Designing a minibinder for a pyruvate carboxyltransferase domain-containing protein

The target, a metagenomic pyruvate carboxyltransferase domain-containing protein, or possibly one domain of it: MVSKFRKSFVSTGALTGEPVTILVEYIEAKGFKGVSIESLEGEFDSPEEFEEAYKRTVENKADEPKDLIYNFLPMTLHTAQILKDTLNEAMSASGVA

The starting binder, 86 residues long: GDELLDLILTMFPKIMNQAKSIKALMSSDKSSPSEVDEKKYEELLANFYASVDFLYELLDEMDDDDEEDKEIVNSIREKLAELLSQ

This is the structural model for those sequences.
């Protein structure tokens, strides 16, 4: 299954100041369309590097020291639209365009 | 169809890895958990429950007649129930 859209970017964790890489992906199945947002602590320069790092976190044992905290948030297109509109409102309130 | 099952099979390992991150944060060898650690835990846990709910909704859409698909779906439901009991 090849996604029509996969894009990653490196950001900074708001609480820690450490790098966090975010992957946004369009997901589609019969009768379903959505967006997933994934994050992984660390700096990964591409969706491919993100995926390789992700695979390492899957293969590592739970008792291994892991600094790569993984988060996953899937949503429908409806929820994604609400999030987009809500973010626009928040940015307008702060004076950021 | 097979597209929905493929999505479910892709999402389930992601949710397992998300749970693994929560467990790793909980078993941190910190003598004094910080406010940052507590907020990270709360955020991860909230997103985990949302992801599980989403997967349950996809599983509910998989109400088909294929015996092989039914067995896979039931296996995933059992694993999710076990995961949530932790």
């Amino acid at each position: 299954m090849v996604s029509k859209f996969r894009k990653s970017f490196v950001s900074t964790g708001a609480l820690t100041g450490e790098p966090v890489t975010i992957l946004v992906e369009y997901i589609e199945a019969k009768g379903f369309k959505g967006v997933s947002i994934e994050s992984l602590e660390g700096e990964f320069d591409s969706p491919e590097e993100f995926e390789e790092a992700y695979k390492r976190t899957v293969e590592n044992k739970a008792d291994e020291p892991k600094d790569l905290i993984y988060n996953f948030l899937p949503m429908t297109l409806h929820t994604a639209q609400i999030l987009k509109d809500t973010l626009n409102e928040a940015m307008s309130a702060s004076g950021v365009a | 169809g097979d597209e929905l099952l493929d999505l479910i099979l892709t999402m389930f390992p992601k949710i397992m890895n998300q749970a693994k991150s929560i467990k790793a944060l909980m078993s941190s060898d910190k003598s004094s958990p910080s406010e940052v650690d507590e907020k990270k835990y709360e955020e991860l846990l909230a997103n985990f429950y949302a992801s599980v709910d989403f997967l349950y909704e996809l599983l509910d859409e998989m109400d088909d007649d294929d015996e092989e698909d039914k067995e896979i779906v039931n296996s995933i439901r059992e694993k999710l129930a076990e995961l949530l009991s932790q």

The site centers on a target strand running from Tyr70 through Phe72 to Met75, flanked by nonpolar residues such as Ala29, Phe32 and Ile69, the acidic Glu38 and Glu41, and a helix bearing Tyr54, Thr57 and Val58. The binder meets it with its first two helices. All structures and binding effects here are computed, and none has been checked by experiment.

Mutations are always in the binder. Each design is made from, and compared with, the best one so far, called the template.

What does K14L+I15F+S51W do? Binder Lys14 forms a salt bridge with target Glu38 and lies against Tyr54, Tyr70 and Phe72. Binder Ile15 and Ser51 also touch Phe72, the serine hydrogen bonding to its backbone. The design ranks far worse, and no reliable bound arrangement emerges. Lost polar bonds and crowding around Phe72 could both contribute.

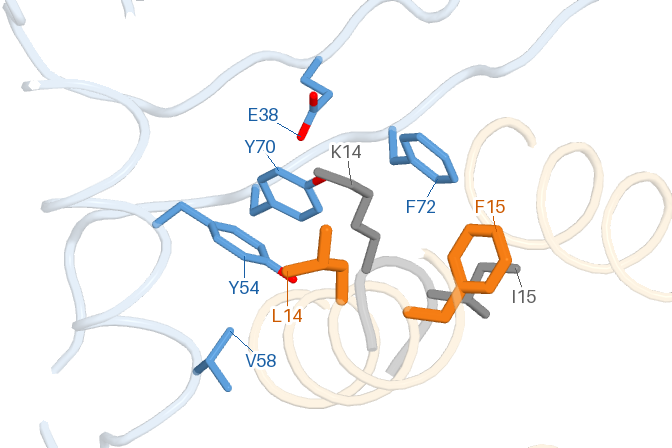
K14L+I15F laid onto the template's pose, with old side chains gray, new ones orange, and target residues including Glu38, Tyr70 and Phe72 blue. Only one of the repeated predictions is pictured each time, with dashes for its possible hydrogen bonds; some don't hold up in repeat predictions, and the text doesn't count them.

How does D6S+L44F fare? Binder Asp6 only grazes target Met1, while Leu44, on the binder's second helix, rests on target Ile69 and Asn71. The pair is predicted to be harmful. Phe44 keeps the same partners, and binder Leu58 even gains contact with target Phe32, so the contacts do not explain the decline.

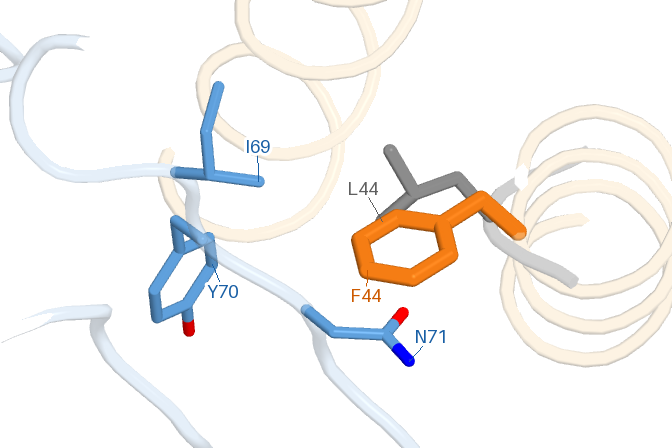
L44F beside target Ile69, Tyr70 and Asn71.

What about K14Y+A24I? On the binder's first helix, Lys14 pairs with target Glu38, and Ala24 hardly reaches target Lys66. This is expected to be a much weaker binder, and its placement is uncertain. Tyrosine cannot supply the salt bridge and may fit poorly among the target's rings, though this design alone cannot separate the two mutations.

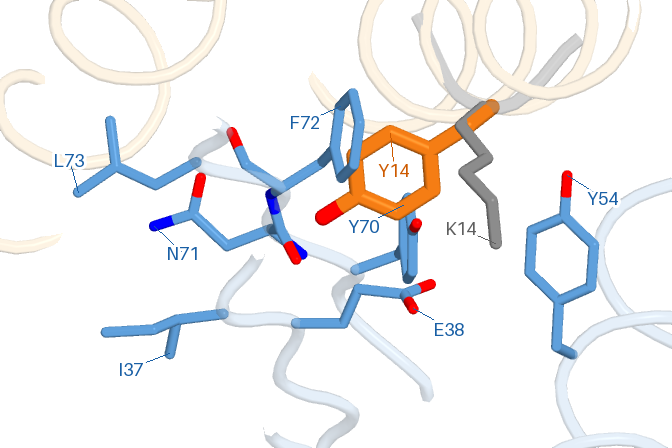
K14Y laid onto the template's pose, near target Glu38, Tyr54, Tyr70 and Phe72.

What happens with K14E+L44F? Binder Lys14 offers a positive charge to target Glu38, and binder Leu44 covers target Ile69 and Asn71. The result ranks far worse, with no dependable pose. Setting one carboxylate beside another probably turns attraction into repulsion, on top of any cost from Phe44.

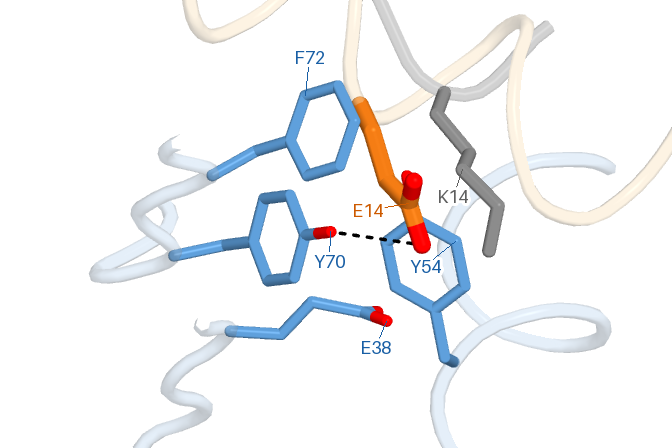
K14E with target Glu38, Tyr54, Tyr70 and Phe72.

How does E3W+N17K+L44K compare? Binder Glu3 hydrogen bonds to the backbone of target Lys30, binder Asn17 bonds to target Thr57, and binder Leu44 leans on target Ile69. Together the mutations are predicted to be very harmful. The complex cannot be modeled with confidence, and with three separate patches altered, no single mutation can be blamed.

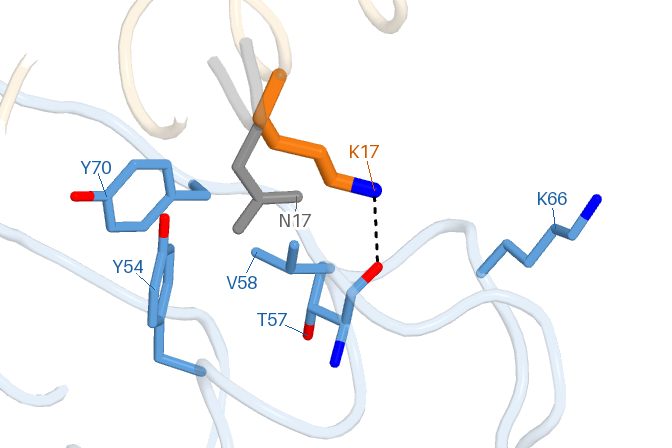
N17K near target Tyr54, Thr57, Val58 and Tyr70.

What comes of E3Y+K14L? Binder Glu3 sits at target Ala29 and Lys30, while binder Lys14 reaches past aromatic rings to target Glu38. A much weaker binder is expected, without a well-defined position on the target. Leucine keeps lysine's hydrocarbon character but drops its charge, which may be the problem, although the new ring at position 3 could also contribute.

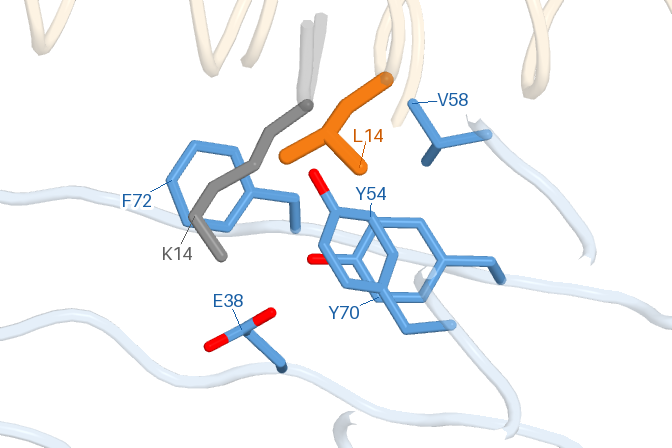
K14L among target Glu38, Tyr54, Tyr70 and Phe72.

What does L44E do by itself? The binder's leucine lies against target Ile69 and Asn71. This design ranks far worse and yields no trustworthy complex. A likely reason is that glutamate must shed water to sit against the nonpolar Ile69, and neither partner offers a positive charge in return.

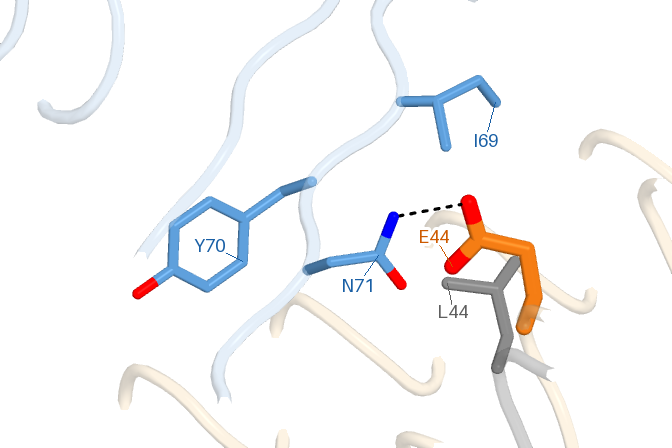
L44E next to target Ile69, Tyr70 and Asn71.

And E3W alone? Near the start of the first helix, binder Glu3 touches target Ala29 and bonds to the Lys30 backbone. The mutation is predicted to be strongly harmful, leaving the pose in doubt. Tryptophan probably cannot replace that bond and may be too bulky here. This could account for much of the loss with E3W+N17K+L44K.

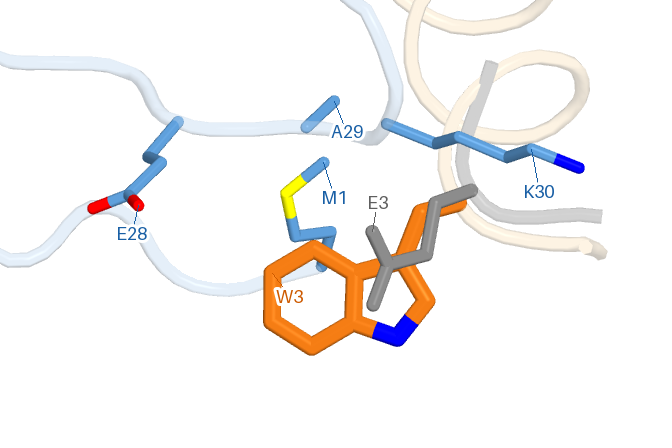
E3W beside target Met1, Glu28, Ala29 and Lys30.

Where does N47R land? Binder Asn47, on the second helix, rests against target Asn71. The design ranks far worse than the template, and its docking is unresolved. A long, charged arginine may be hard to accommodate so close to the target's strand.

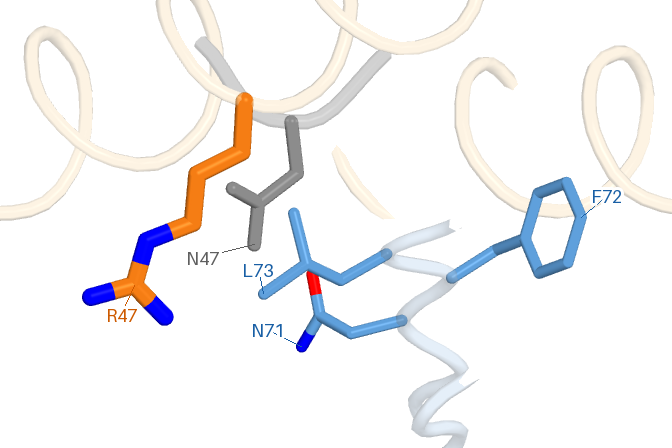
N47R with target Asn71, Phe72 and Leu73.

What is the effect of K20R+M62Y? Binder Lys20 bonds to the backbone of target Thr57 and touches target Ala62, whereas Met62, in a binder loop, has no lasting target contact. The pair is predicted to be harmless, ranking about the same, and is not kept. Arg20 preserves the bond but loses Ala62, and binder Gln18 settles against target Asn71. One basic hydrogen bond donor seems able to stand in for the other.

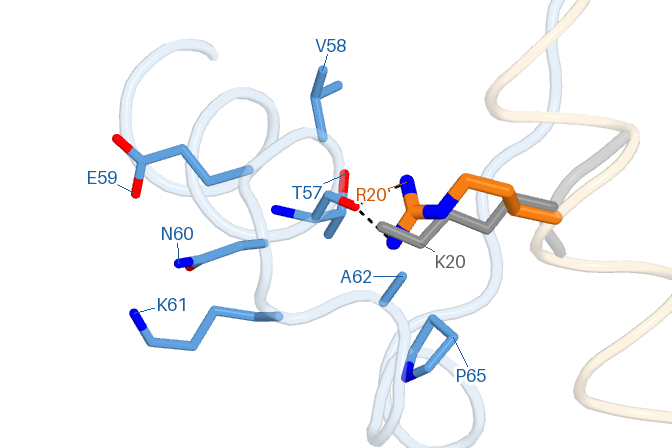
K20R near target Thr57, Val58 and Ala62.

How does N17A+Q18R turn out? Binder Asn17 bonds to target Thr57, and binder Gln18 bonds to target Asn71 and the Phe72 backbone. This is expected to be a far weaker binder, with no convincing bound structure. Glutamine can both donate and accept hydrogen bonds, which arginine's side chain cannot, but either mutation could be responsible on this evidence.

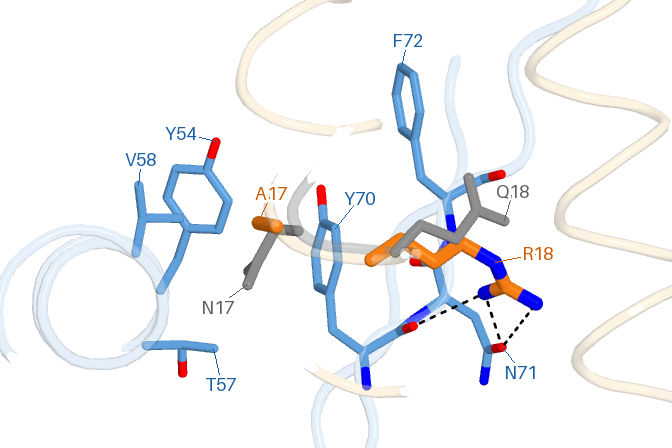
N17A+Q18R with target Thr57, Tyr70, Asn71 and Phe72.

What does A24I do alone? Binder Ala24 only brushes target Lys66. The design ranks better and becomes the template. Ile24 lies against target Lys66 and Ile69, so the larger nonpolar side chain probably fills space that alanine leaves open. That points to K14Y as the source of harm in K14Y+A24I.

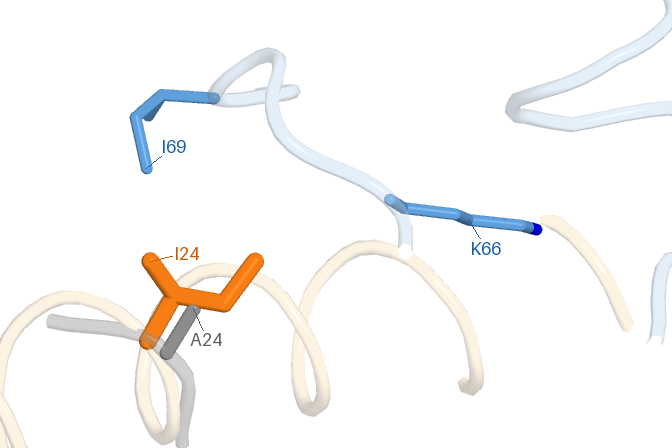
A24I beside target Lys66 and Ile69.

What follows from adding E3N+L4M+S21A? Binder Glu3 and Leu4 touch target Ala29, with Glu3 also bonding to the target backbone at Lys30. Binder Ser21 touches target Ile69 and bonds to the Tyr70 backbone. The combination is predicted to be very harmful and gives no credible pose. Alanine lacks serine's hydroxyl and asparagine is shorter than glutamate, so both backbone attachments may suffer.

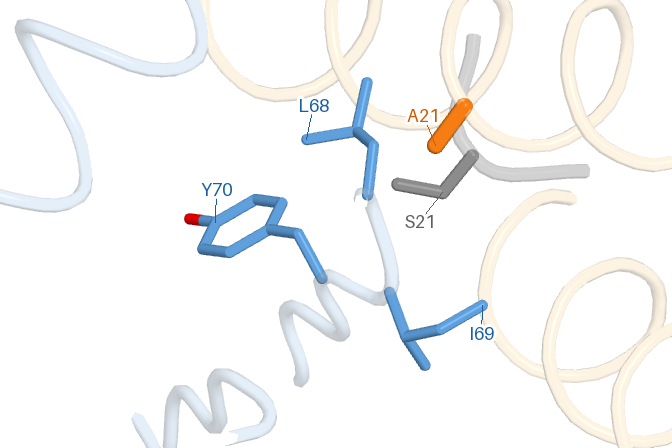
S21A next to target Leu68, Ile69 and Tyr70.

How does N17A+K20R fare? In this template, binder Asn17 bonds to the backbone of target Thr57 and touches Val58, while binder Lys20 rests on target Lys66. A stronger binder is expected, and both mutations join the template. Ala17 contacts target Val58 and Tyr70, and Arg20 takes over the Thr57 bond, although binder Lys14 loses a hydrogen bond to target Tyr54. The two mutations may divide packing and bonding between them, but neither is isolated. Since alanine is tolerated here, Q18R looks the likelier culprit in N17A+Q18R.

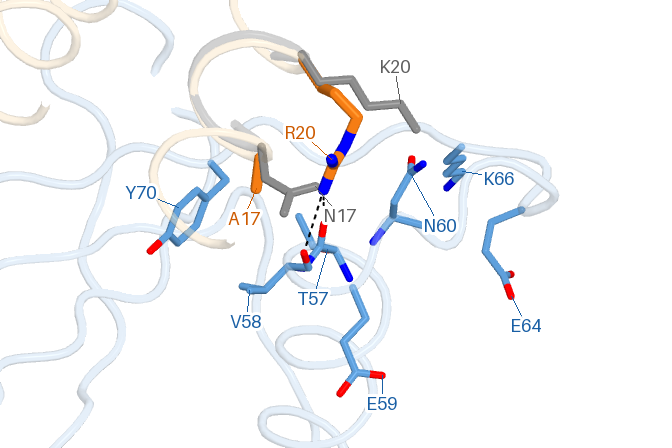
N17A+K20R with target Thr57, Val58, Lys66 and Tyr70.

What about M11A? Binder Met11 lies on target Phe72 and Pro74. This design ranks worse. Ala11 retains only Phe72, and although binder Glu3 gains packing with target Lys30, binder Leu4 leaves target Ala29 and binder Asn47 loses a bond to target Asn71. A methyl group is probably too small to cover this hydrophobic patch.

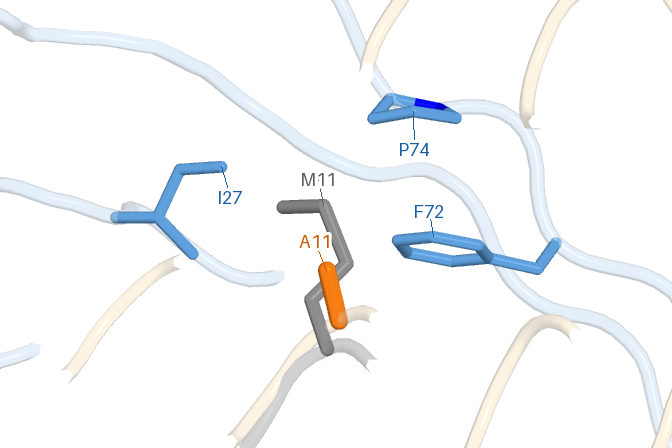
M11A near target Ile27, Phe72 and Pro74.

What happens with D6E+A17K? Binder Asp6 scarcely meets target Met1, and binder Ala17 sits against target Val58 and Tyr70. The pair is expected to make a weaker binder. Glu6 remains marginal, while Lys17 adds contact with target Tyr54 and bonds to target Thr57 and the Leu68 backbone. Nearby, binder Lys14 gains contact with Tyr54 but loses a salt bridge that it makes with target Glu25 in the template. That loss, or the cost of partly burying another charge, may outweigh the additions.

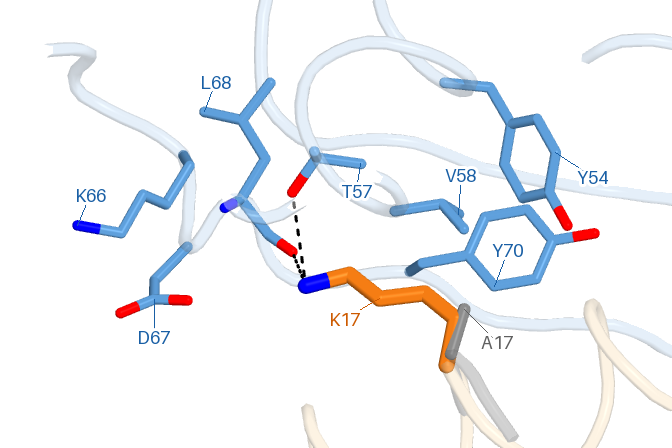
A17K among target Tyr54, Thr57, Val58, Leu68 and Tyr70.

How does M11F+P13Q+K40R compare? Binder Met11 covers target Phe72 and Pro74, binder Pro13 just skims target Val58, and binder Lys40 makes only faint contact with target Thr16 and Glu41. The set is predicted to be helpful and is kept. Phe11 extends to target Ile27, Gln13 meets target Val58 and Glu59, and Arg40 lies along target Leu15 and Thr16 while forming a salt bridge with Glu41. Binder Asp6 and Thr10 engage target Met1 and binder Lys14 regains its Tyr54 bond, while binder Leu4, Val36 and Asn47 give up interactions. Fuller hydrophobic coverage, a helix relieved of proline and firmer charge pairing may all contribute.

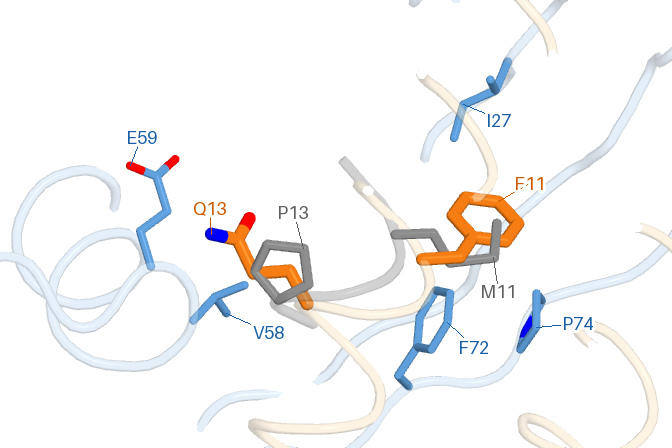
M11F+P13Q with target Ile27, Val58, Glu59, Phe72 and Pro74.

The best design overall carries M11F+P13Q+N17A+K20R+A24I+K40R, ranks far better than the start and has a confidently modeled interface: GDELLDLILTFFQKIMAQARSIKILMSSDKSSPSEVDEKRYEELLANFYASVDFLYELLDEMDDDDEEDKEIVNSIREKLAELLSQ

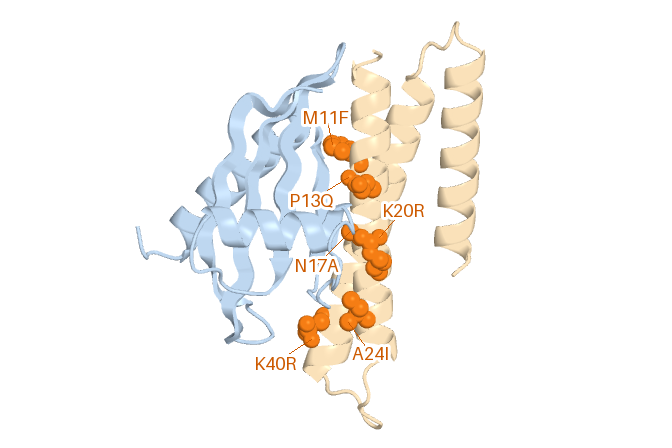
The final complex, with the target pale blue, the binder pale orange and side chains that differ from the start as orange spheres.

The predictions favor a binder that combines hydrogen bonds to the target's backbone with nonpolar cover around them. Binder Glu3, Gln18, Arg20, Ser21 and Ser51 supply such bonds. Binder Lys14 reaches past aromatic residues to target Glu25 and Glu38, and every design replacing it ranks far worse, though always alongside other mutations. For cover, the favored binder residues are a large hydrophobic side chain at position 11, over target Ile27, Phe72 and Pro74, and aliphatic ones at 24 and 44, around target Ile69. Alanine at 17 with arginine at 20, and glutamine at 13 with arginine at 40 and phenylalanine at 11, are favored as groups.

Single mutations argue against tryptophan at binder position 3, alanine at 11, glutamate at 44 and arginine at 47. With less certainty, the combined mutations argue against lysine at 17, arginine at 18, phenylalanine at 44 and giving up the positive charge at 14.